Fitting a minibinder to a UPF0311 protein

A surface that mixes exposed backbone, small hydrophobic side chains and charges of both signs poses an awkward chemical problem: a binder must cover it without stranding polar groups away from water. Our site, on the UPF0311 protein OB2597_07905 from Rhodobacterales, is such a surface, and our starting point is a 92-residue minibinder. The structures are computed, and every effect described comes from a model's rating of the interface rather than from measurement.

Target sequence: MPVQVRTRPLFDLSLEVGPAHDMRGPDGTGRLIYHVTGGAFDGARLRGRVLPVSGDWVRAEAGFGRIDVRLMLETDGGALIYMRYEGINTLGPEHRARLAEGKPLDPESYYFRTAAHFETADEGCDWLNRVVAVGVGSRTPSGVEYAVHEVL

Starting binder: SKLEFLRNLLLLFQGDPEEDFKIMVIAFKRYAKETGDPLVIRLLELLERIQKNPNEEDFKEFKKVFREYFSEVDESYAEYFFRQIRRQIKAN

The predicted pose of the binder on its target:
Amino acid sequence: MPVQVRTRPLFDLSLEVGPAHDMRGPDGTGRLIYHVTGGAFDGARLRGRVLPVSGDWVRAEAGFGRIDVRLMLETDGGALIYMRYEGINTLGPEHRARLAEGKPLDPESYYFRTAAHFETADEGCDWLNRVVAVGVGSRTPSGVEYAVHEVL
Amino acid sequence: SKLEFLRNLLLLFQGDPEEDFKIMVIAFKRYAKETGDPLVIRLLELLERIQKNPNEEDFKEFKKVFREYFSEVDESYAEYFFRQIRRQIKAN
Repeated sequence: MPVQVRTRPLFDLSLEVGPAHDMRGPDGTGRLIYHVTGGAFDGARLRGRVLPVSGDWVRAEAGFGRIDVRLMLETDGGALIYMRYEGINTLGPEHRARLAEGKPLDPESYYFRTAAHFETADEGCDWLNRVVAVGVGSRTPSGVEYAVHEVL
Repeated sequence: SKLEFLRNLLLLFQGDPEEDFKIMVIAFKRYAKETGDPLVIRLLELLERIQKNPNEEDFKEFKKVFREYFSEVDESYAEYFFRQIRRQIKAN
């Protein structure tokens, strides 16, 4: 019997994204790097803020983006956690137009999925060093959000 | 807030000058309607003029009004949006 992939909620994550350093070509493919200026994470075992030493090294492809996000998280108790995640985002021109109008997206009309790992020296958060997480990202008129789940 | 508007807008750019400019016009139409602010309405009018007839004079005025309205937002945002408009003007 094959092992089932099981997950449980780890935290919800929201990002404050600043201007990009945009090195894309005329066809819209290439590298762009966003500064992540802040954000928050909130879950049953972990909560705190995203520190402004964070960023997203996006590779824009034809019809989708590959994200490569590196965050410094700080818990309410002052623990530092490095989170790195990669993912695929298939948000297209029609979705971008709707967001520009302030309208919500159908979450099933695009694919926004991530895989993450963590590093920390904090004794209370040490268990994170041995966790793989997955996430579902959402674009809303107010920003970028993720539901992050621990793979069990 | 003014900062949230700029943050959410910059996330929508995809690297094609013409498409990115269309997105900017759409977003400023919504923002002008929501705020009713005369400076935002002026910014929209200038973007629409640049869209129809790319030119340096309207862009110079856009930069002036943009800095007036978004005066408390970090200058890096102004620089970013001005580069996007420049790309549109250069592409035409």

The binder's first helix lies across the target's Val17, Tyr34 and Arg139. Its second meets the target helix around Arg96 and Ala100, and its fifth covers the target loop at Pro19. Each step makes its swaps in the current lead, the best binder so far, and is judged against it.

We begin with Asp16 to Thr, at a binder loop position that has no lasting contact with the target. The modelled interaction gets much stronger, and this becomes the current lead. Thr16 only grazes the target's Asp27 and Gly28, but the binder's Glu19 and Asp20 gain salt bridges to the target's Arg96 and Arg24, respectively. Removing a negative charge near the target's Asp27 may let this region settle.

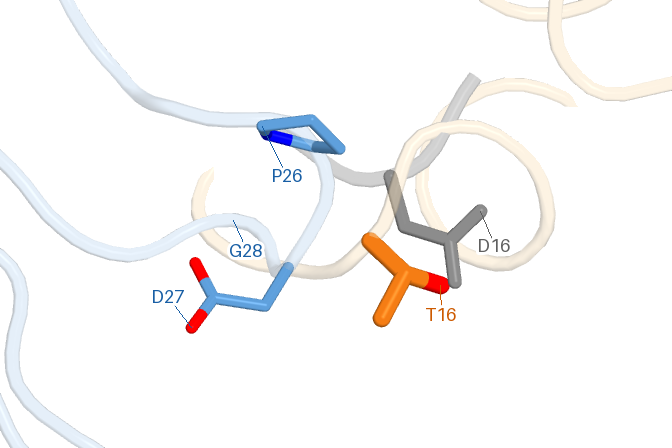
Asp16 to Thr near the target's Asp27 and Gly28, with the old side chain gray, the new one orange and target residues blue. These views use one predicted model apiece and draw its polar contacts as dashes; some don't hold up in repeat predictions, and the text doesn't count them.

Next is Arg87 to Tyr in the fifth helix, where the arginine sits near the like charge of the target's Arg24. Predicted binding is improved, and the swap is kept. The tyrosine just brushes the target's Asp22, while the binder's Gln14 gains a hydrogen bond to the target's Tyr34. Relief of repulsion may contribute, at least in this design.

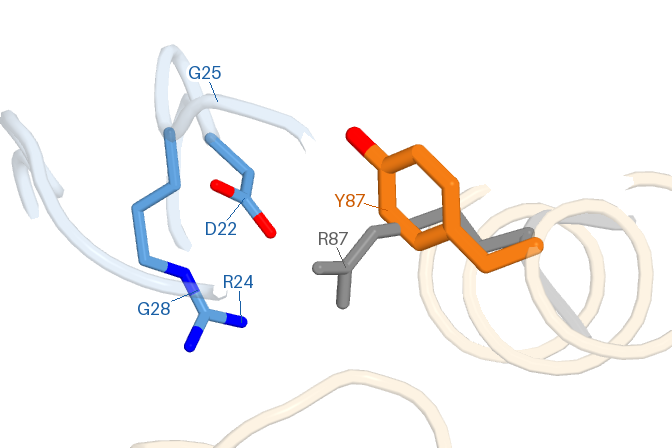
Arg87 to Tyr near the target's Asp22 and Arg24.

Step three combines Arg7 to Gln and Leu10 to Gln in the first helix. The arginine forms a salt bridge with the target's Glu16, and the leucine rests against its Gly18, Pro19 and Tyr34. The pair is favored by the calculation and carried forward. Gln7 hydrogen-bonds to the target backbone at Val17, and Gln10 at Gly18 and Ala20. Amides plausibly suit this exposed backbone, though the credit cannot be divided.

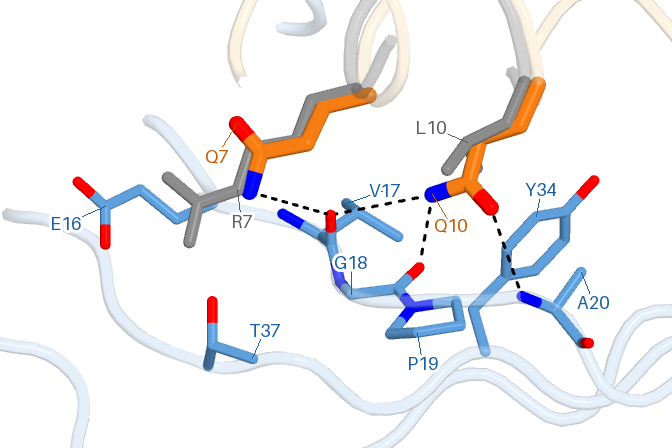
Arg7 to Gln and Leu10 to Gln beside the target's Glu16 through Ala20.

Step four is Tyr87 to Arg, replacing a ring that now skims the target's Arg24. Predicted binding is essentially unchanged, so the tyrosine stays. The arginine is again near Arg24 but also forms a salt bridge with the target's Asp22. Attraction may offset repulsion, making this position's preference depend on its surroundings.

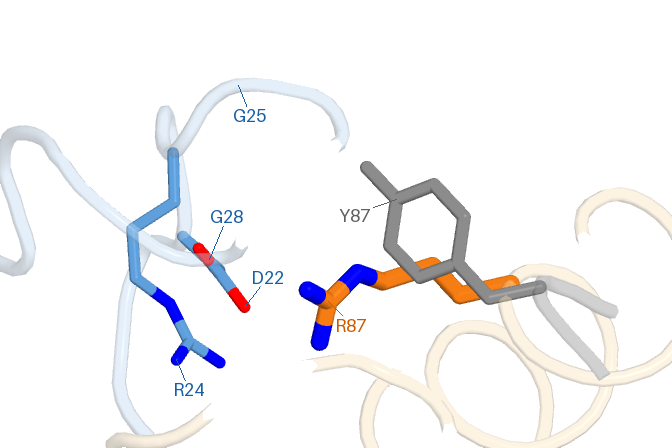
Tyr87 to Arg near the target's Asp22 and Arg24.

Then come Leu11 to Met and Arg83 to Ser. The leucine contacts the target's Val17 and Tyr34, while the arginine lies against its Asp22 and bonds to that residue's backbone. The pair is predicted to be tolerated, without displacing the current lead. Met11 keeps a hydrophobic contact with Val17 and reaches the target's Arg139. Ser83 loses touch, but a new hydrogen bond from the binder's Tyr80 to Asp22 may compensate.

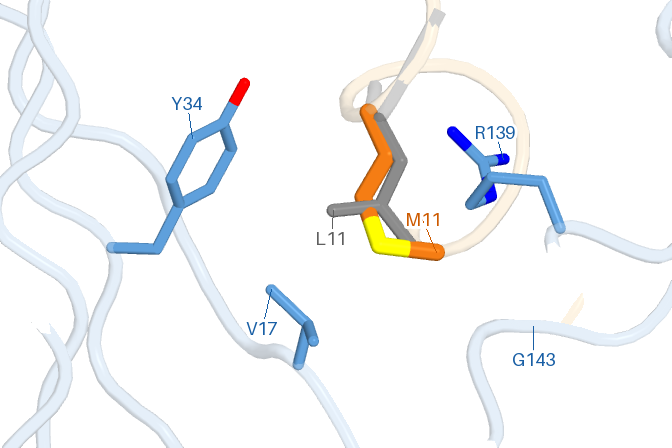
Leu11 to Met among the target's Val17, Tyr34 and Arg139.

Step six tries Arg83 to His, changing the same partner of the target's Asp22. Predicted binding is reduced, and the swap is dropped. The shorter histidine hardly reaches Asp22 here. That loss may matter, although the previous step suggests the contact is not always essential.

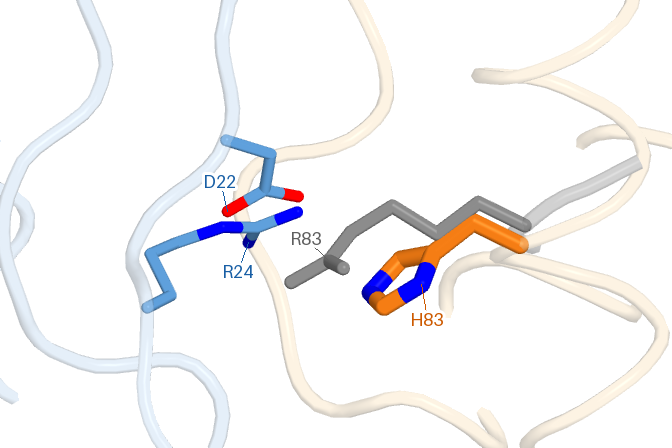
Arg83 to His near the target's Asp22 and Arg24.

Step seven pairs Gly15 to Gln with Ile23 to Tyr. The loop glycine's backbone bonds to the target's Arg24, and the isoleucine, in the second helix, sits against its Arg96 and Ala97. The calculation strongly disfavors the combination, which is discarded. Both positions keep those contacts, and Gln15 also meets Arg96, but the binder's Glu19 loses its salt bridge to that arginine. Added bulk at either position could be displacing it.

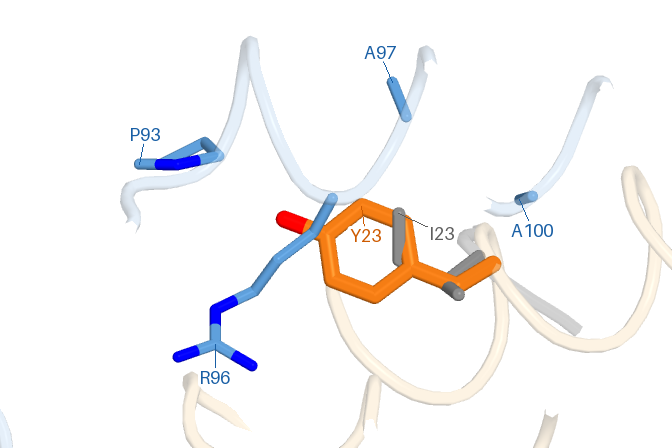
Ile23 to Tyr beside the target's Pro93, Arg96, Ala97 and Ala100.

Further along the second helix comes Ile26 to Ser, where the isoleucine nestles against the target's Ala97, Ala100 and Glu101. The modelled interaction gets weaker, so isoleucine remains. Serine makes only glancing contact with them, probably because it is too small and polar to cover the alanine methyl groups.

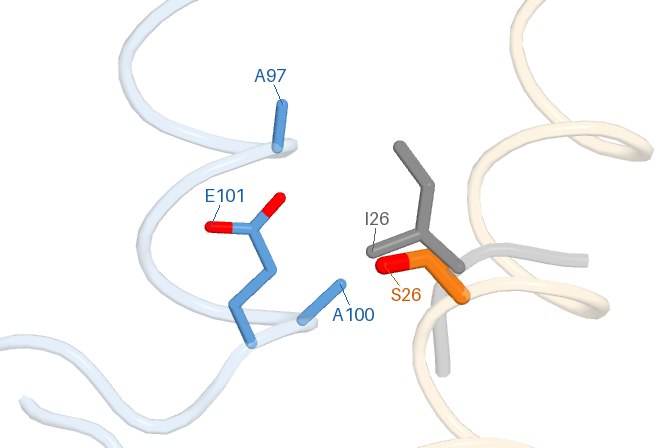
Ile26 to Ser facing the target's Ala97, Ala100 and Glu101.

Step nine joins Gln10 to His with Arg83 to Ser. The glutamine bonds to the target backbone at Gly18 and Ala20, and the arginine to that at Asp22. This is predicted to be very damaging, and neither swap is kept. His10 retains the Gly18 bond and meets the target's Tyr34 but loses Ala20, while Ser83 has no steady partner. Since serine was tolerated alongside Met11, suspicion falls on the rigid histidine ring, without proof.

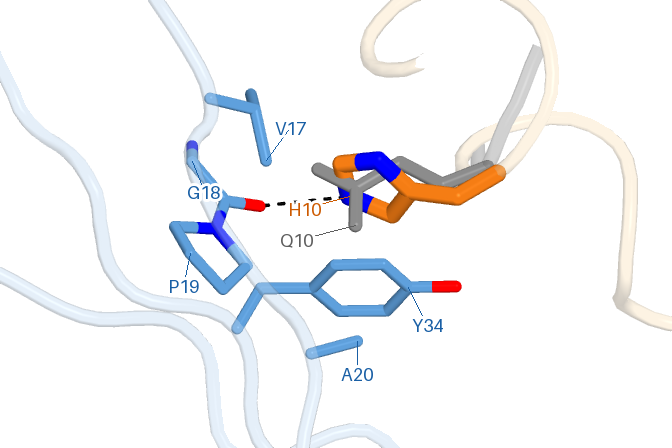
Gln10 to His beside the target's Gly18, Pro19, Ala20 and Tyr34.

With Ile26 to Tyr, we return to the residue covering the target's Ala97, Ala100 and Glu101. Predicted binding is sharply reduced, and the current lead stands. Despite its size, tyrosine scarcely contacts the patch. Taken with serine, this suggests that the compact, branched shape of isoleucine is what fits.

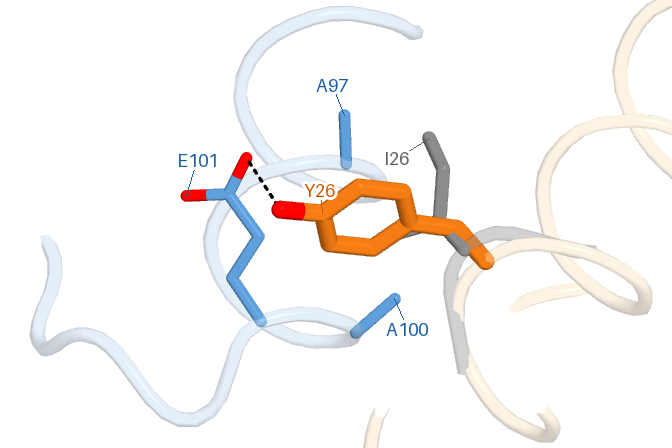
Ile26 to Tyr facing the target's Ala97, Ala100 and Glu101.

Step eleven makes Arg83 to His and Tyr87 to Arg together. The outgoing arginine holds the target's Asp22, and the tyrosine lightly touches its Arg24. The combination is predicted to be advantageous and becomes the current lead. His83 now lies against Asp22 and hydrogen-bonds to it, the binder's Tyr80 regains contact with the target's Pro19, and Arg87 remains near Arg24. Neither swap helped alone, so they appear coupled, though the contacts do not show why.

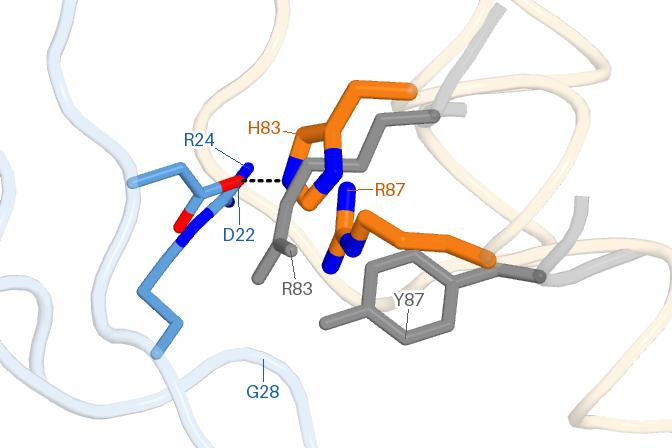
Arg83 to His and Tyr87 to Arg near the target's Asp22 and Arg24.

Next, Glu19 to Lys reverses the charge of a second-helix residue that touches the target's Pro93 and forms a salt bridge with its Arg96. The swap is heavily disfavored by the calculation and rejected. The model cannot place this variant reliably, so its contacts are unknown, but repulsion between lysine and Arg96 is a likely cause.

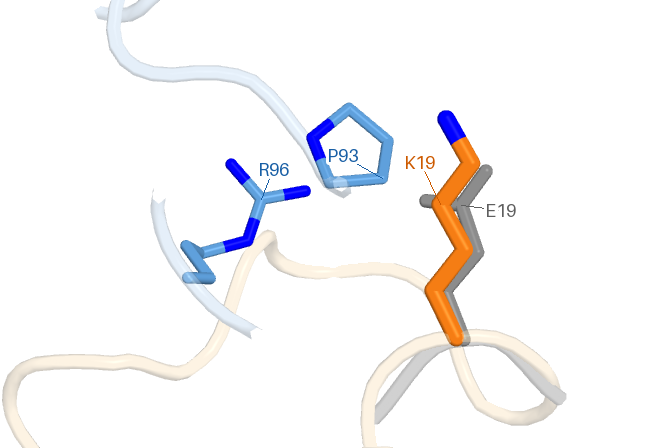
Glu19 to Lys near the target's Pro93 and Arg96, with the variant laid onto the earlier design's pose.

Step thirteen combines Leu12 to Asn with Glu19 to Arg. The leucine fits against the target's Arg96, Leu99 and Ala100, and the glutamate pairs with Arg96. The modelled interaction gets far weaker, and both are dropped. Asn12 bonds to the target's Arg139 but leaves Leu99 and Ala100, while Arg19 lacks the salt bridge, and bonds from the binder's Gly15 and Asp20 to the target's Arg24 disappear. The lysine result suggests charge reversal could suffice, leaving the asparagine's share uncertain.

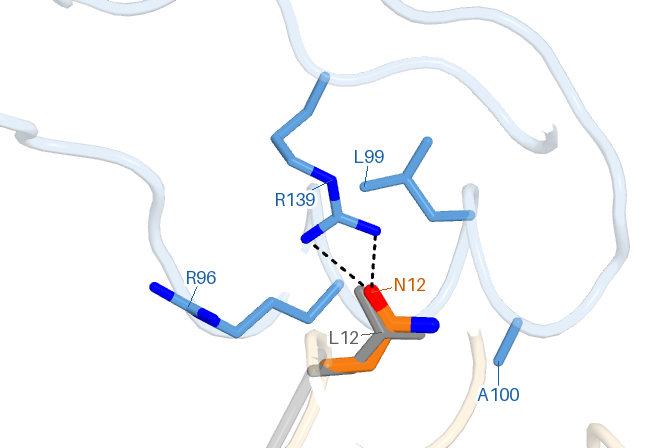
Leu12 to Asn among the target's Arg96, Leu99, Ala100 and Arg139.

In the fifth helix, Tyr80 to Leu replaces a ring lying over the target's Pro19 and Ala20. The calculation shows no clear preference, so tyrosine stays. Leucine covers the same residues, suggesting that hydrophobic contact matters more here than the ring or its hydroxyl.

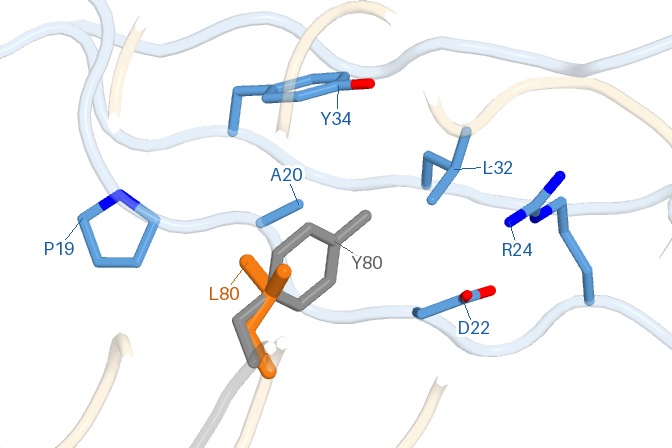
Tyr80 to Leu over the target's Pro19 and Ala20.

Gln10 to Asn shortens a side chain that now bonds to the target backbone at Val17 and Gly18. Predicted binding is about the same, and glutamine is retained. Asparagine preserves those bonds, so either amide seems able to serve.

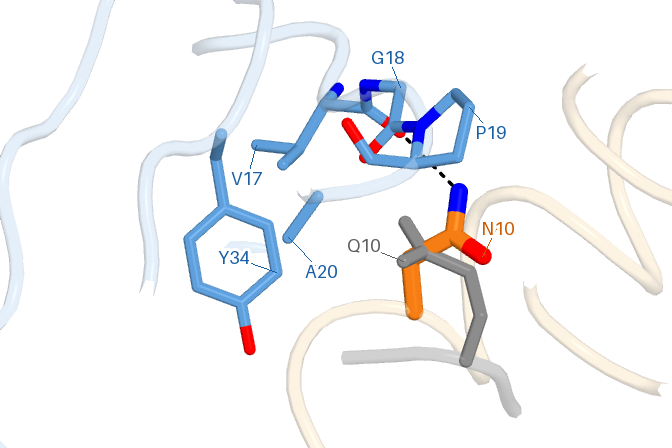
Gln10 to Asn beside the target's Val17, Gly18 and Tyr34.

Step sixteen pairs Arg30 to Gln with Tyr77 to Phe. The arginine bonds to the target backbone at Ala100 and lies along its Glu101 and Gly102, while the tyrosine contacts its Pro19. Predicted binding falls steeply, and the pair is set aside. Phe77 still meets Pro19 and adds the target's Gly18, but Gln30 keeps only Glu101. Losing arginine's hold on the end of the target helix is a plausible cause, though the missing tyrosine hydroxyl could also matter.

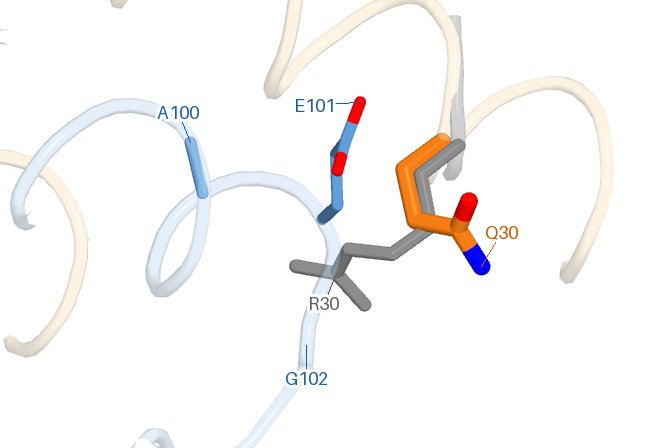
Arg30 to Gln near the target's Ala100, Glu101 and Gly102.

The best design is therefore the one from step eleven, with a confidently modelled interface and much better predicted binding than the start. It carries Arg7 to Gln, Leu10 to Gln, Asp16 to Thr and Arg83 to His, with position 87 back at arginine.

Final binder: SKLEFLQNLQLLFQGTPEEDFKIMVIAFKRYAKETGDPLVIRLLELLERIQKNPNEEDFKEFKKVFREYFSEVDESYAEYFFHQIRRQIKAN

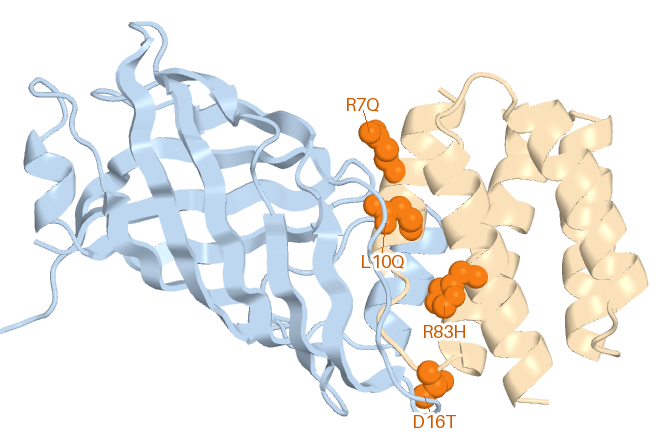
The final complex, with the target pale blue, the binder pale orange and side chains that differ from the start shown as orange spheres.

Against the target's helix, the predictions favor a binder with an acid at position 19 for Arg96 and a compact hydrophobe at 26 for Ala97 and Ala100. Leu12 and Arg30 also look worth keeping, though each was changed only in a pair. Along the target's Val17 to Ala20, they favor an amide at binder position 10 for the backbone, with hydrophobic cover from 11 and 80. The target's Arg24 is held by the binder's Asp20 and loop backbone, with threonine preferred to aspartate at nearby position 16, and the target's Asp22 suits His83 when Arg87 accompanies it. The calculations argue against a positive charge at binder position 19, serine or tyrosine at 26 and, less certainly, histidine at 10 or added bulk at 15 and 23.